The HigA-family antidote protein from Chloroflexota poses a problem of mixed chemistry. At the site considered here, aliphatic and aromatic side chains lie among acidic residues, arginines and exposed backbone, so a binder has to cover nonpolar surface without stranding polar groups.

Target sequence: MATEVFESGPVDAPVHPGEILGEELEARGLSPRELALQMGRPARAIVEIVRCRRAISPTTALDLERVLGVPARLWMNLQAFYSLDMARLRRENTA

Starting 90-residue minibinder: SNNEKIARKIEELAKALEEDDAEEAIEVISELMLNSHVSHKMKKILAGILVILYTLVEKGELPDEEEKEELKEFLEELEEVFKEEVEAAQ

Backbone model:
């Protein structure tokens, strides 16, 4: 099954939490691969999040909190904001 | 108007940050994050503020001087982006 990836321009697109994770990693000088290693997760999973192709799950949010010190509830709230924005856009486009 | 509602929320955010009320600031930002008329660019700035605020609340700490300056810079950027967007829509 092909997974649709919505890579949107900055102006009109919902903010994916991967954008924020990417900025956080950049500020720390940490690659997605290095983060994945510290989390005990495959590098591909983290790369896909940073590229806005994968949602942040609760398990991932807890691992991000452990490794980065940024609370899991921030990640889950950012994911919820994104998911709601995407759902609203889909409903507007089909109405 | 949608712009008037957003302007009021930005003022509420500014006040909460000045008062070091991270929990109130988080509530105001969450409302802005859920507002469909707030631009992608503004939501990215707001999310940057949330990273700082959630970390402070989790630690039970007030912001130090470096964190206060960082929050101030984000707020100034947010206000400037909003002003530019309102002017562009007129």

All structures and effects on binding described here came from computation, not experiment. In the starting model, the binder's second helix lay against the target's F81, while its third ran from the target's A13 and V15 past I20 and L74 to P71. Each trial mutated the current lead, initially this starting binder, and was compared with it.

Trial 1 introduced S30L+H40L, which, according to the prediction, made the binder far worse at holding the target. L30 packed on the target's F81, as serine had. H40 had hydrogen-bonded to the target's E19 and A13 backbone, whereas L40 only packed against D12, A13 and P14. Losing those polar bonds probably contributed, and the variant was dropped.

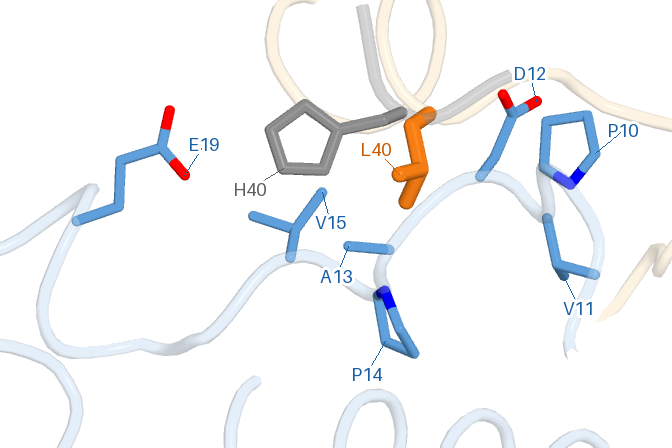
H40L near the target's A13, V15 and E19, with the old side chain gray, the new one orange and target residues blue. In every panel, a dashed line is a polar contact in that particular model; the text counts only contacts that most of the models share.

In trial 2, K44R+E58R left the current lead as the better predicted binder. R44 reproduced lysine's packing on the target's V15 and its salt bridges to E19 and E23. R58 gave up a salt bridge with the target's R73 but turned an unfavorable approach to E65 into a new one. These contacts did not explain the decline.

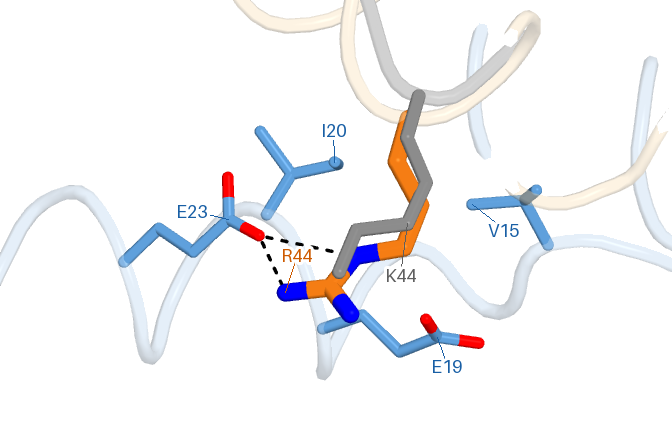
K44R beside the target's V15, E19 and E23.

Applied to the current lead in trial 3, M33L+L50F+V51T strongly disfavored predicted binding and was discarded. L33 stayed on the target's F81, and F50 reached beyond L74 to N77, L78 and F81. T51 kept the target's L74 but lost V70. The broader contact of F50 brought no net gain, perhaps because the ring crowded the interface or the other mutations outweighed it.

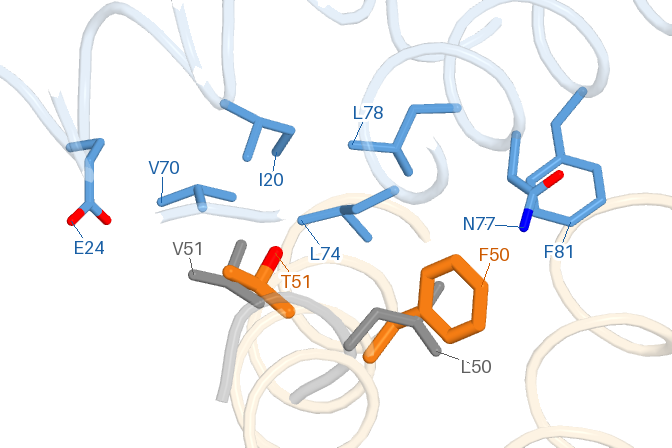
L50F and V51T near the target's V70, L74, L78 and F81.

Under M33R+K44I+L50A, in trial 4, the modelled interaction was heavily disfavored, and the lead stood. No reliable bound arrangement emerged, so new contacts could not be read. The mutations put a charge where methionine had touched the target's F81, removed the lysine paired with E19 and E23, and shortened the leucine on L74. Any of these could have mattered.

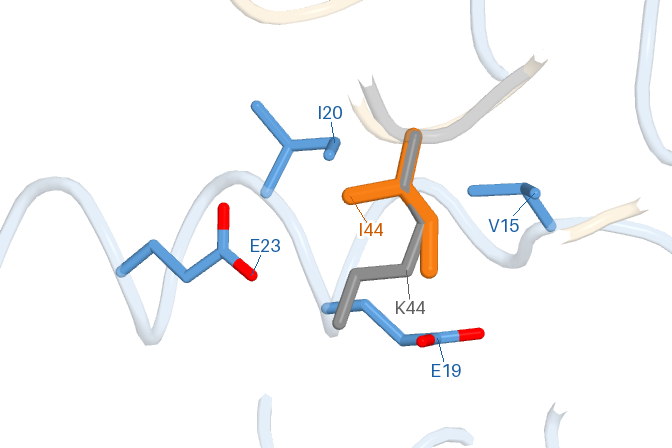
K44I, laid onto the earlier design's pose, with the target's V15, E19 and E23.

Trial 5 scored M33E+K44N; the computed verdict was severely detrimental, and the pair was set aside. Again the binder could not be placed with confidence. A carboxylate is a poor substitute for methionine against the target's F81, and neutral asparagine cannot form salt bridges with its E19 and E23.

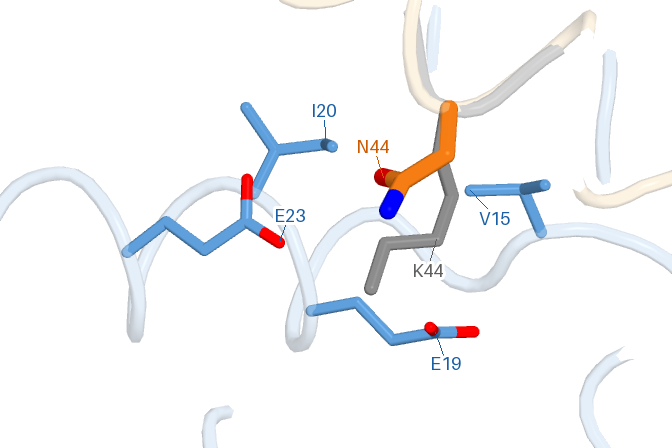
K44N, laid onto the earlier design's pose, near the target's E19 and E23.

Trial 6 tested K43N+A47R, predicted to make the binder much worse at holding the target, so it went no further. Its placement was also uncertain. K43 had paired with the target's D85, and A47 had packed against I20. The loss of that charge pair, or a long arginine in a space fitted by alanine, may have disrupted docking.

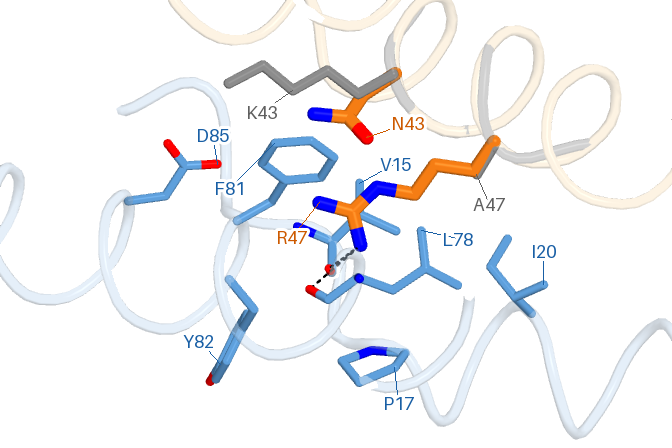
A47R and K43N among the target's I20, L78, F81 and D85.

With H40R+L75F, in trial 7, the current lead was outperformed as a predicted binder, and the variant replaced it. R40 kept histidine's packing on the target's A13 and V15 and its bond to the A13 backbone, while the hydrogen bond to E19 became a salt bridge. Position 75, in the binder's fourth helix, had no lasting target contact before or after. Arginine was thus the likelier cause, although it was not tested alone.

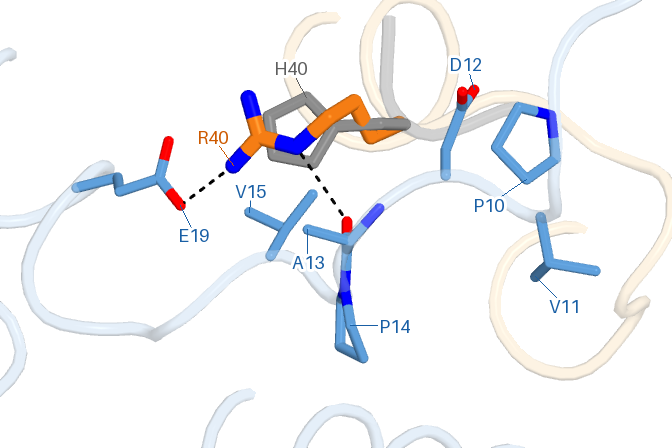
H40R beside the target's A13, V15 and E19.

Applied in trial 8, S30V+R40H sharply disfavored computed binding and was not kept. V30 packed on the target's F81, which serine had only grazed in this lead. H40 still bonded to the target's A13 backbone, but its link to E19 reverted to a hydrogen bond. This fitted a benefit from arginine, though valine may have carried its own cost.

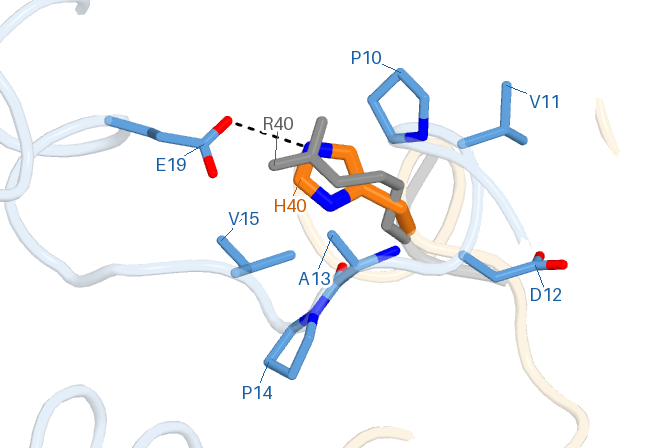
R40H near the target's D12, A13 and E19.

Under R40N+V51R+A89S, in trial 9, the predicted interaction was essentially unaffected, and the lead was retained. N40 lost the target's E19 but hydrogen-bonded to D12 and to the backbone of D12 and A13. R51 gave up the target's V70, stayed on L74 and formed a salt bridge with E24. Position 89 remained off the interface. The new polar bonds may have offset the losses, suggesting that arginine was not indispensable at position 40.

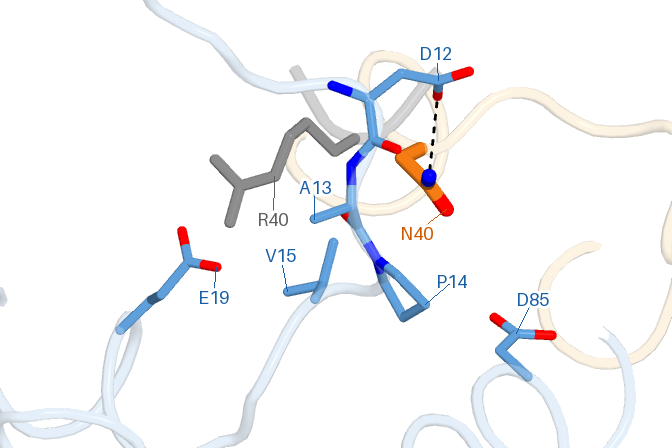
R40N with the target's D12, A13 and E19.

Trial 10 scored E18G+S30T+S36A; the predicted verdict was beneficial, and this became the current lead. T30, a methyl group larger than serine, turned a glancing contact with the target's F81 into packing. A36, in a binder loop, began to brush the target's R88, while position 18 in the first helix made no sustained contact. Closer packing was a plausible cause, but credit could not be divided among the mutations.

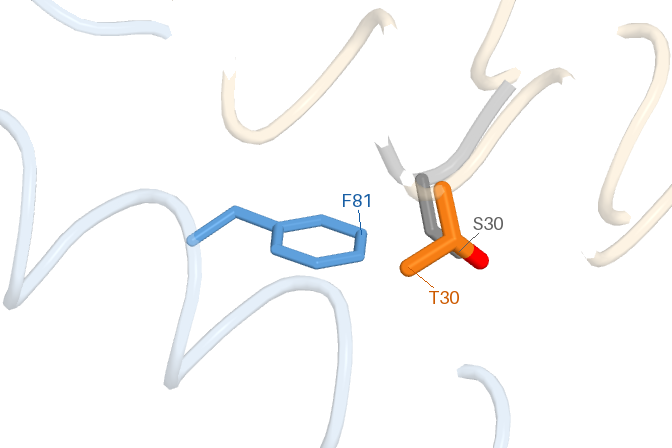
S30T next to the target's F81.

According to the prediction for trial 11, A36S+R40D+K44I made the binder far worse at holding the target, and it was rejected. S36 lost the light contact with the target's R88. D40 merely skimmed the target's loop, without arginine's backbone bonds or E19 salt bridge, and I44 kept V15 but lost E19 and E23. Removing positive charges and adding a negative one probably suited this acidic patch poorly.

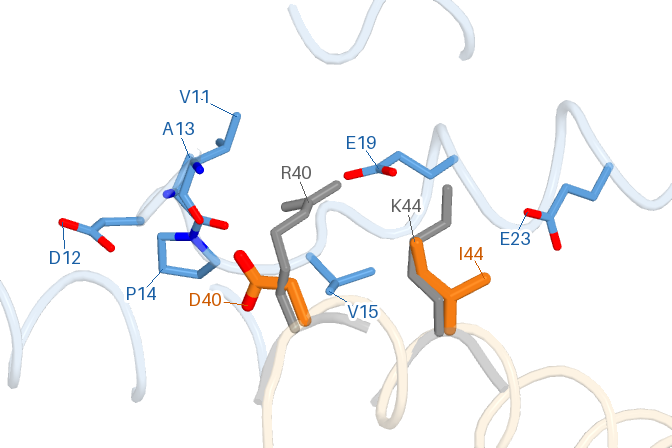
R40D and K44I near the target's D12, V15, E19 and E23.

After M33R+R40Q+V57I, in trial 12, the current lead remained by far the better predicted binder. R33 packed on the target's F81 and hydrogen-bonded to N77, while the binder's Y54 lost its own bond to N77 and T30 left F81. Q40 traded its predecessor's E19 salt bridge and backbone bonds for hydrogen bonds to the target's D85 and V15 backbone. I57 lost a faint contact with the target's R73. The new bonds apparently did not repay the old.

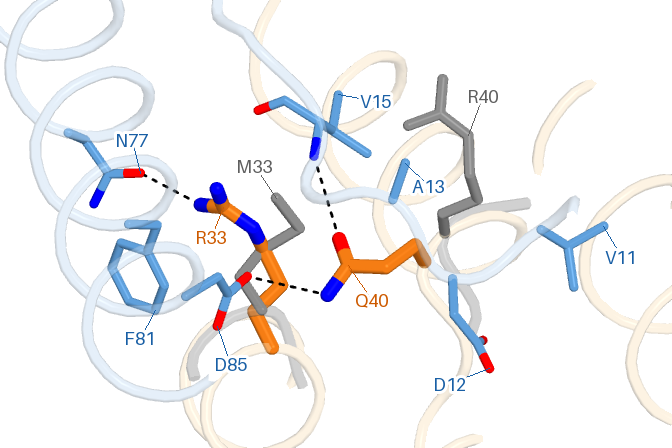
R40Q and M33R with the target's V15, N77, F81 and D85.

Applied in trial 13, A47S+G48L favored modelled binding and was carried forward as the current lead. S47 stayed against the target's I20. Glycine at position 48 had made no stable contact, whereas L48 packed on the target's I20 and E23, and the binder's K44 also gained packing on E23. Leucine probably filled vacant space and may have steadied the helix, though its effect was not separated from serine's.

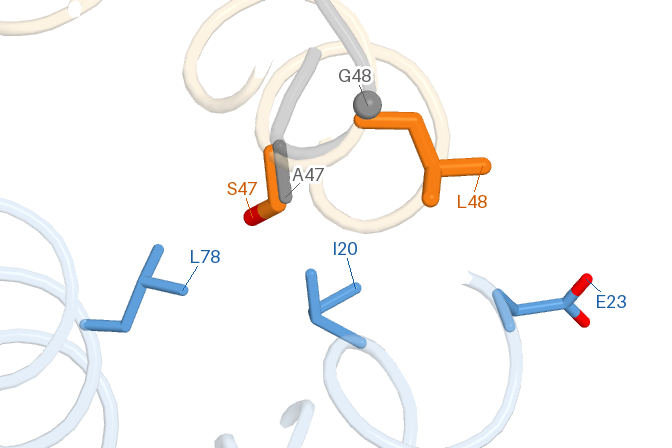
A47S and G48L beside the target's I20 and E23.

Under M33F+L48I, in trial 14, the computed interaction was greatly disfavored, so the lead was unchanged. F33 packed on the target's F81, as methionine had. I48 lost the target's I20 and hardly reached E23, and the binder's K44 and R40 lost packing on E23 and on P10 and V11, respectively. Isoleucine's branching near the backbone may have fitted less well than leucine's shape.

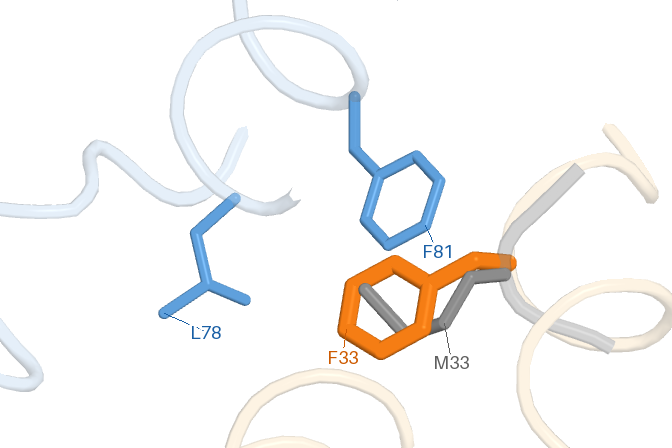
M33F near the target's L78 and F81.

Trial 15 scored K43F+Y54F; the predicted verdict was highly detrimental, and neither mutation was adopted. F43 exchanged the salt bridge with the target's D85 for packing on V15 and F81. F54 kept the target's P71, R73 and L74 but, lacking a hydroxyl, lost the bond to N77. The binder's L34 and A36 also let go of R88. Added nonpolar contact seemed not to replace the polar links.

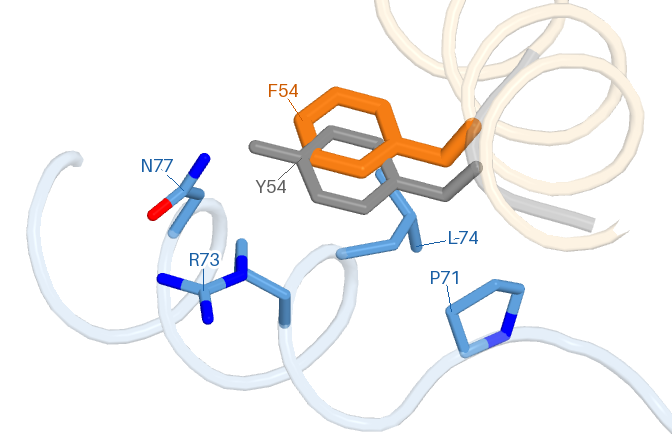
Y54F among the target's P71, R73, L74 and N77.

In trial 16, T30R+M33F+L48S was predicted to make the binder much worse at holding the target and was discarded. R30 and F33 both touched the target's F81, and R30 added a hydrogen bond to N77. However, S48 lost the target's I20 and only grazed E23, and the binder's L34 and A36 again lost R88. Bulk beside F81 may have shifted the binder, while serine left space unfilled.

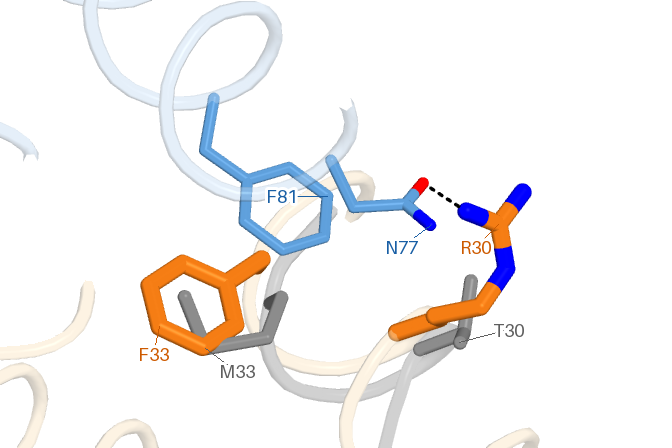
T30R and M33F near the target's N77 and F81.

Against M33E+A36L, in trial 17, the current lead was again much the better computed binder. E33 still lay on the target's F81, but put a charge against a nonpolar ring. L36 lost the packing on the target's R88 that alanine had by then established, so the larger side chain gave less contact.

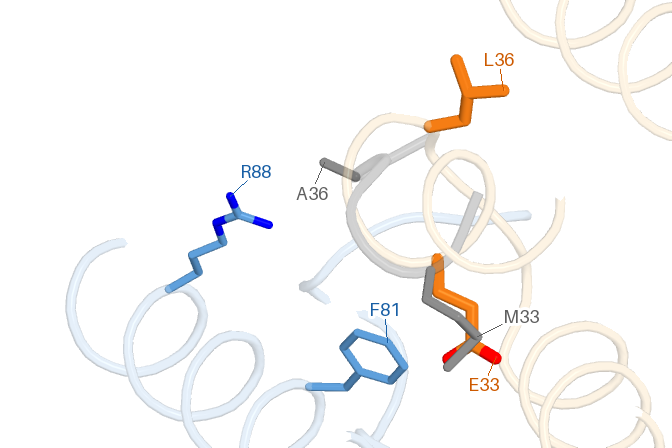
M33E and A36L with the target's F81 and R88.

Applied in trial 18, A36L+L50A disfavored predicted binding and was not kept. L36 again missed the target's R88. L50 had lightly touched the target's L74, L78 and F81, and A50 retained only a slight contact with L74. Since the preceding trial shared A36L and fell further, M33E appeared costlier than L50A in that background.

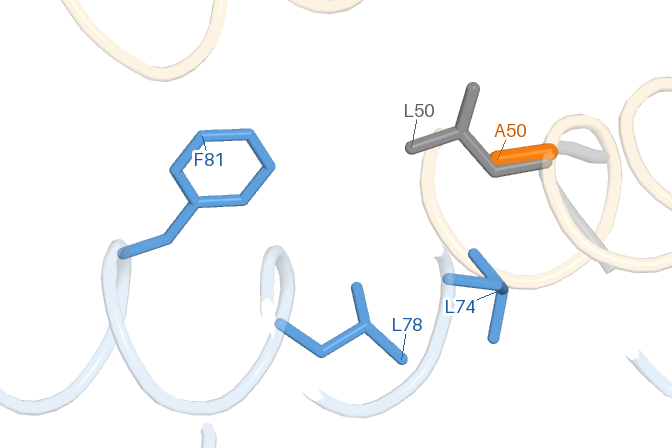
L50A near the target's L74, L78 and F81.

The best design overall was the lead from trial 13, carrying E18G+S30T+S36A+H40R+A47S+G48L+L75F. Its interface was modelled with confidence, and its predicted binding was far better than that of the start.

Final sequence: SNNEKIARKIEELAKALGEDDAEEAIEVITELMLNAHVSRKMKKILSLILVILYTLVEKGELPDEEEKEELKEFFEELEEVFKEEVEAAQ

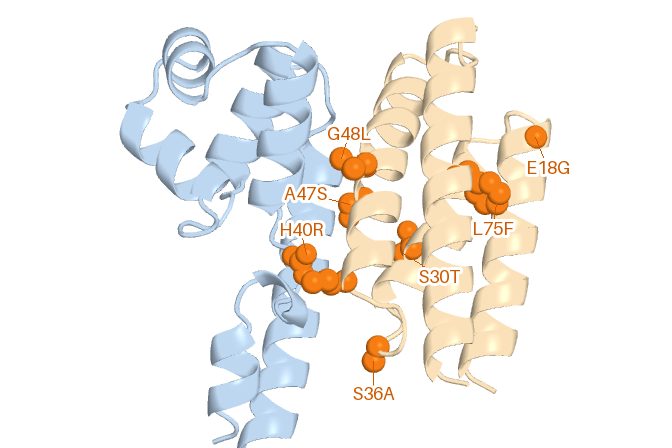
The final complex, with the target pale blue, the binder pale orange and side chains that differ from the start as orange spheres.

The predictions favored a binder that met the target's acidic residues with positive charge: R40 at E19, K44 at E23 and K43 at D85. Position 40 also appeared to need hydrogen-bond donors for the target's loop backbone, a role that asparagine could fill in one combination. Along the nonpolar surface, the favored binder placed a small residue at 47 and leucine at 48 against the target's I20, V51 against V70 and L74, and Y54 across P71, R73 and L74 with its hydroxyl bonded to N77. The binder's T30, M33 and L34 covered the target's F81, while A36 and the L34 backbone met R88.

Because mutations always came in groups, the cautions apply to combinations. Predicted binding fell whenever the binder's M33, K43, K44, L48 or L50 was replaced, and in variants with leucine or aspartate at 40, leucine at 36, arginine at 47, or anything larger or less polar than threonine at 30. The models favored keeping the polar anchors and filling empty space beside the target's I20, while avoiding extra bulk or charge against its F81.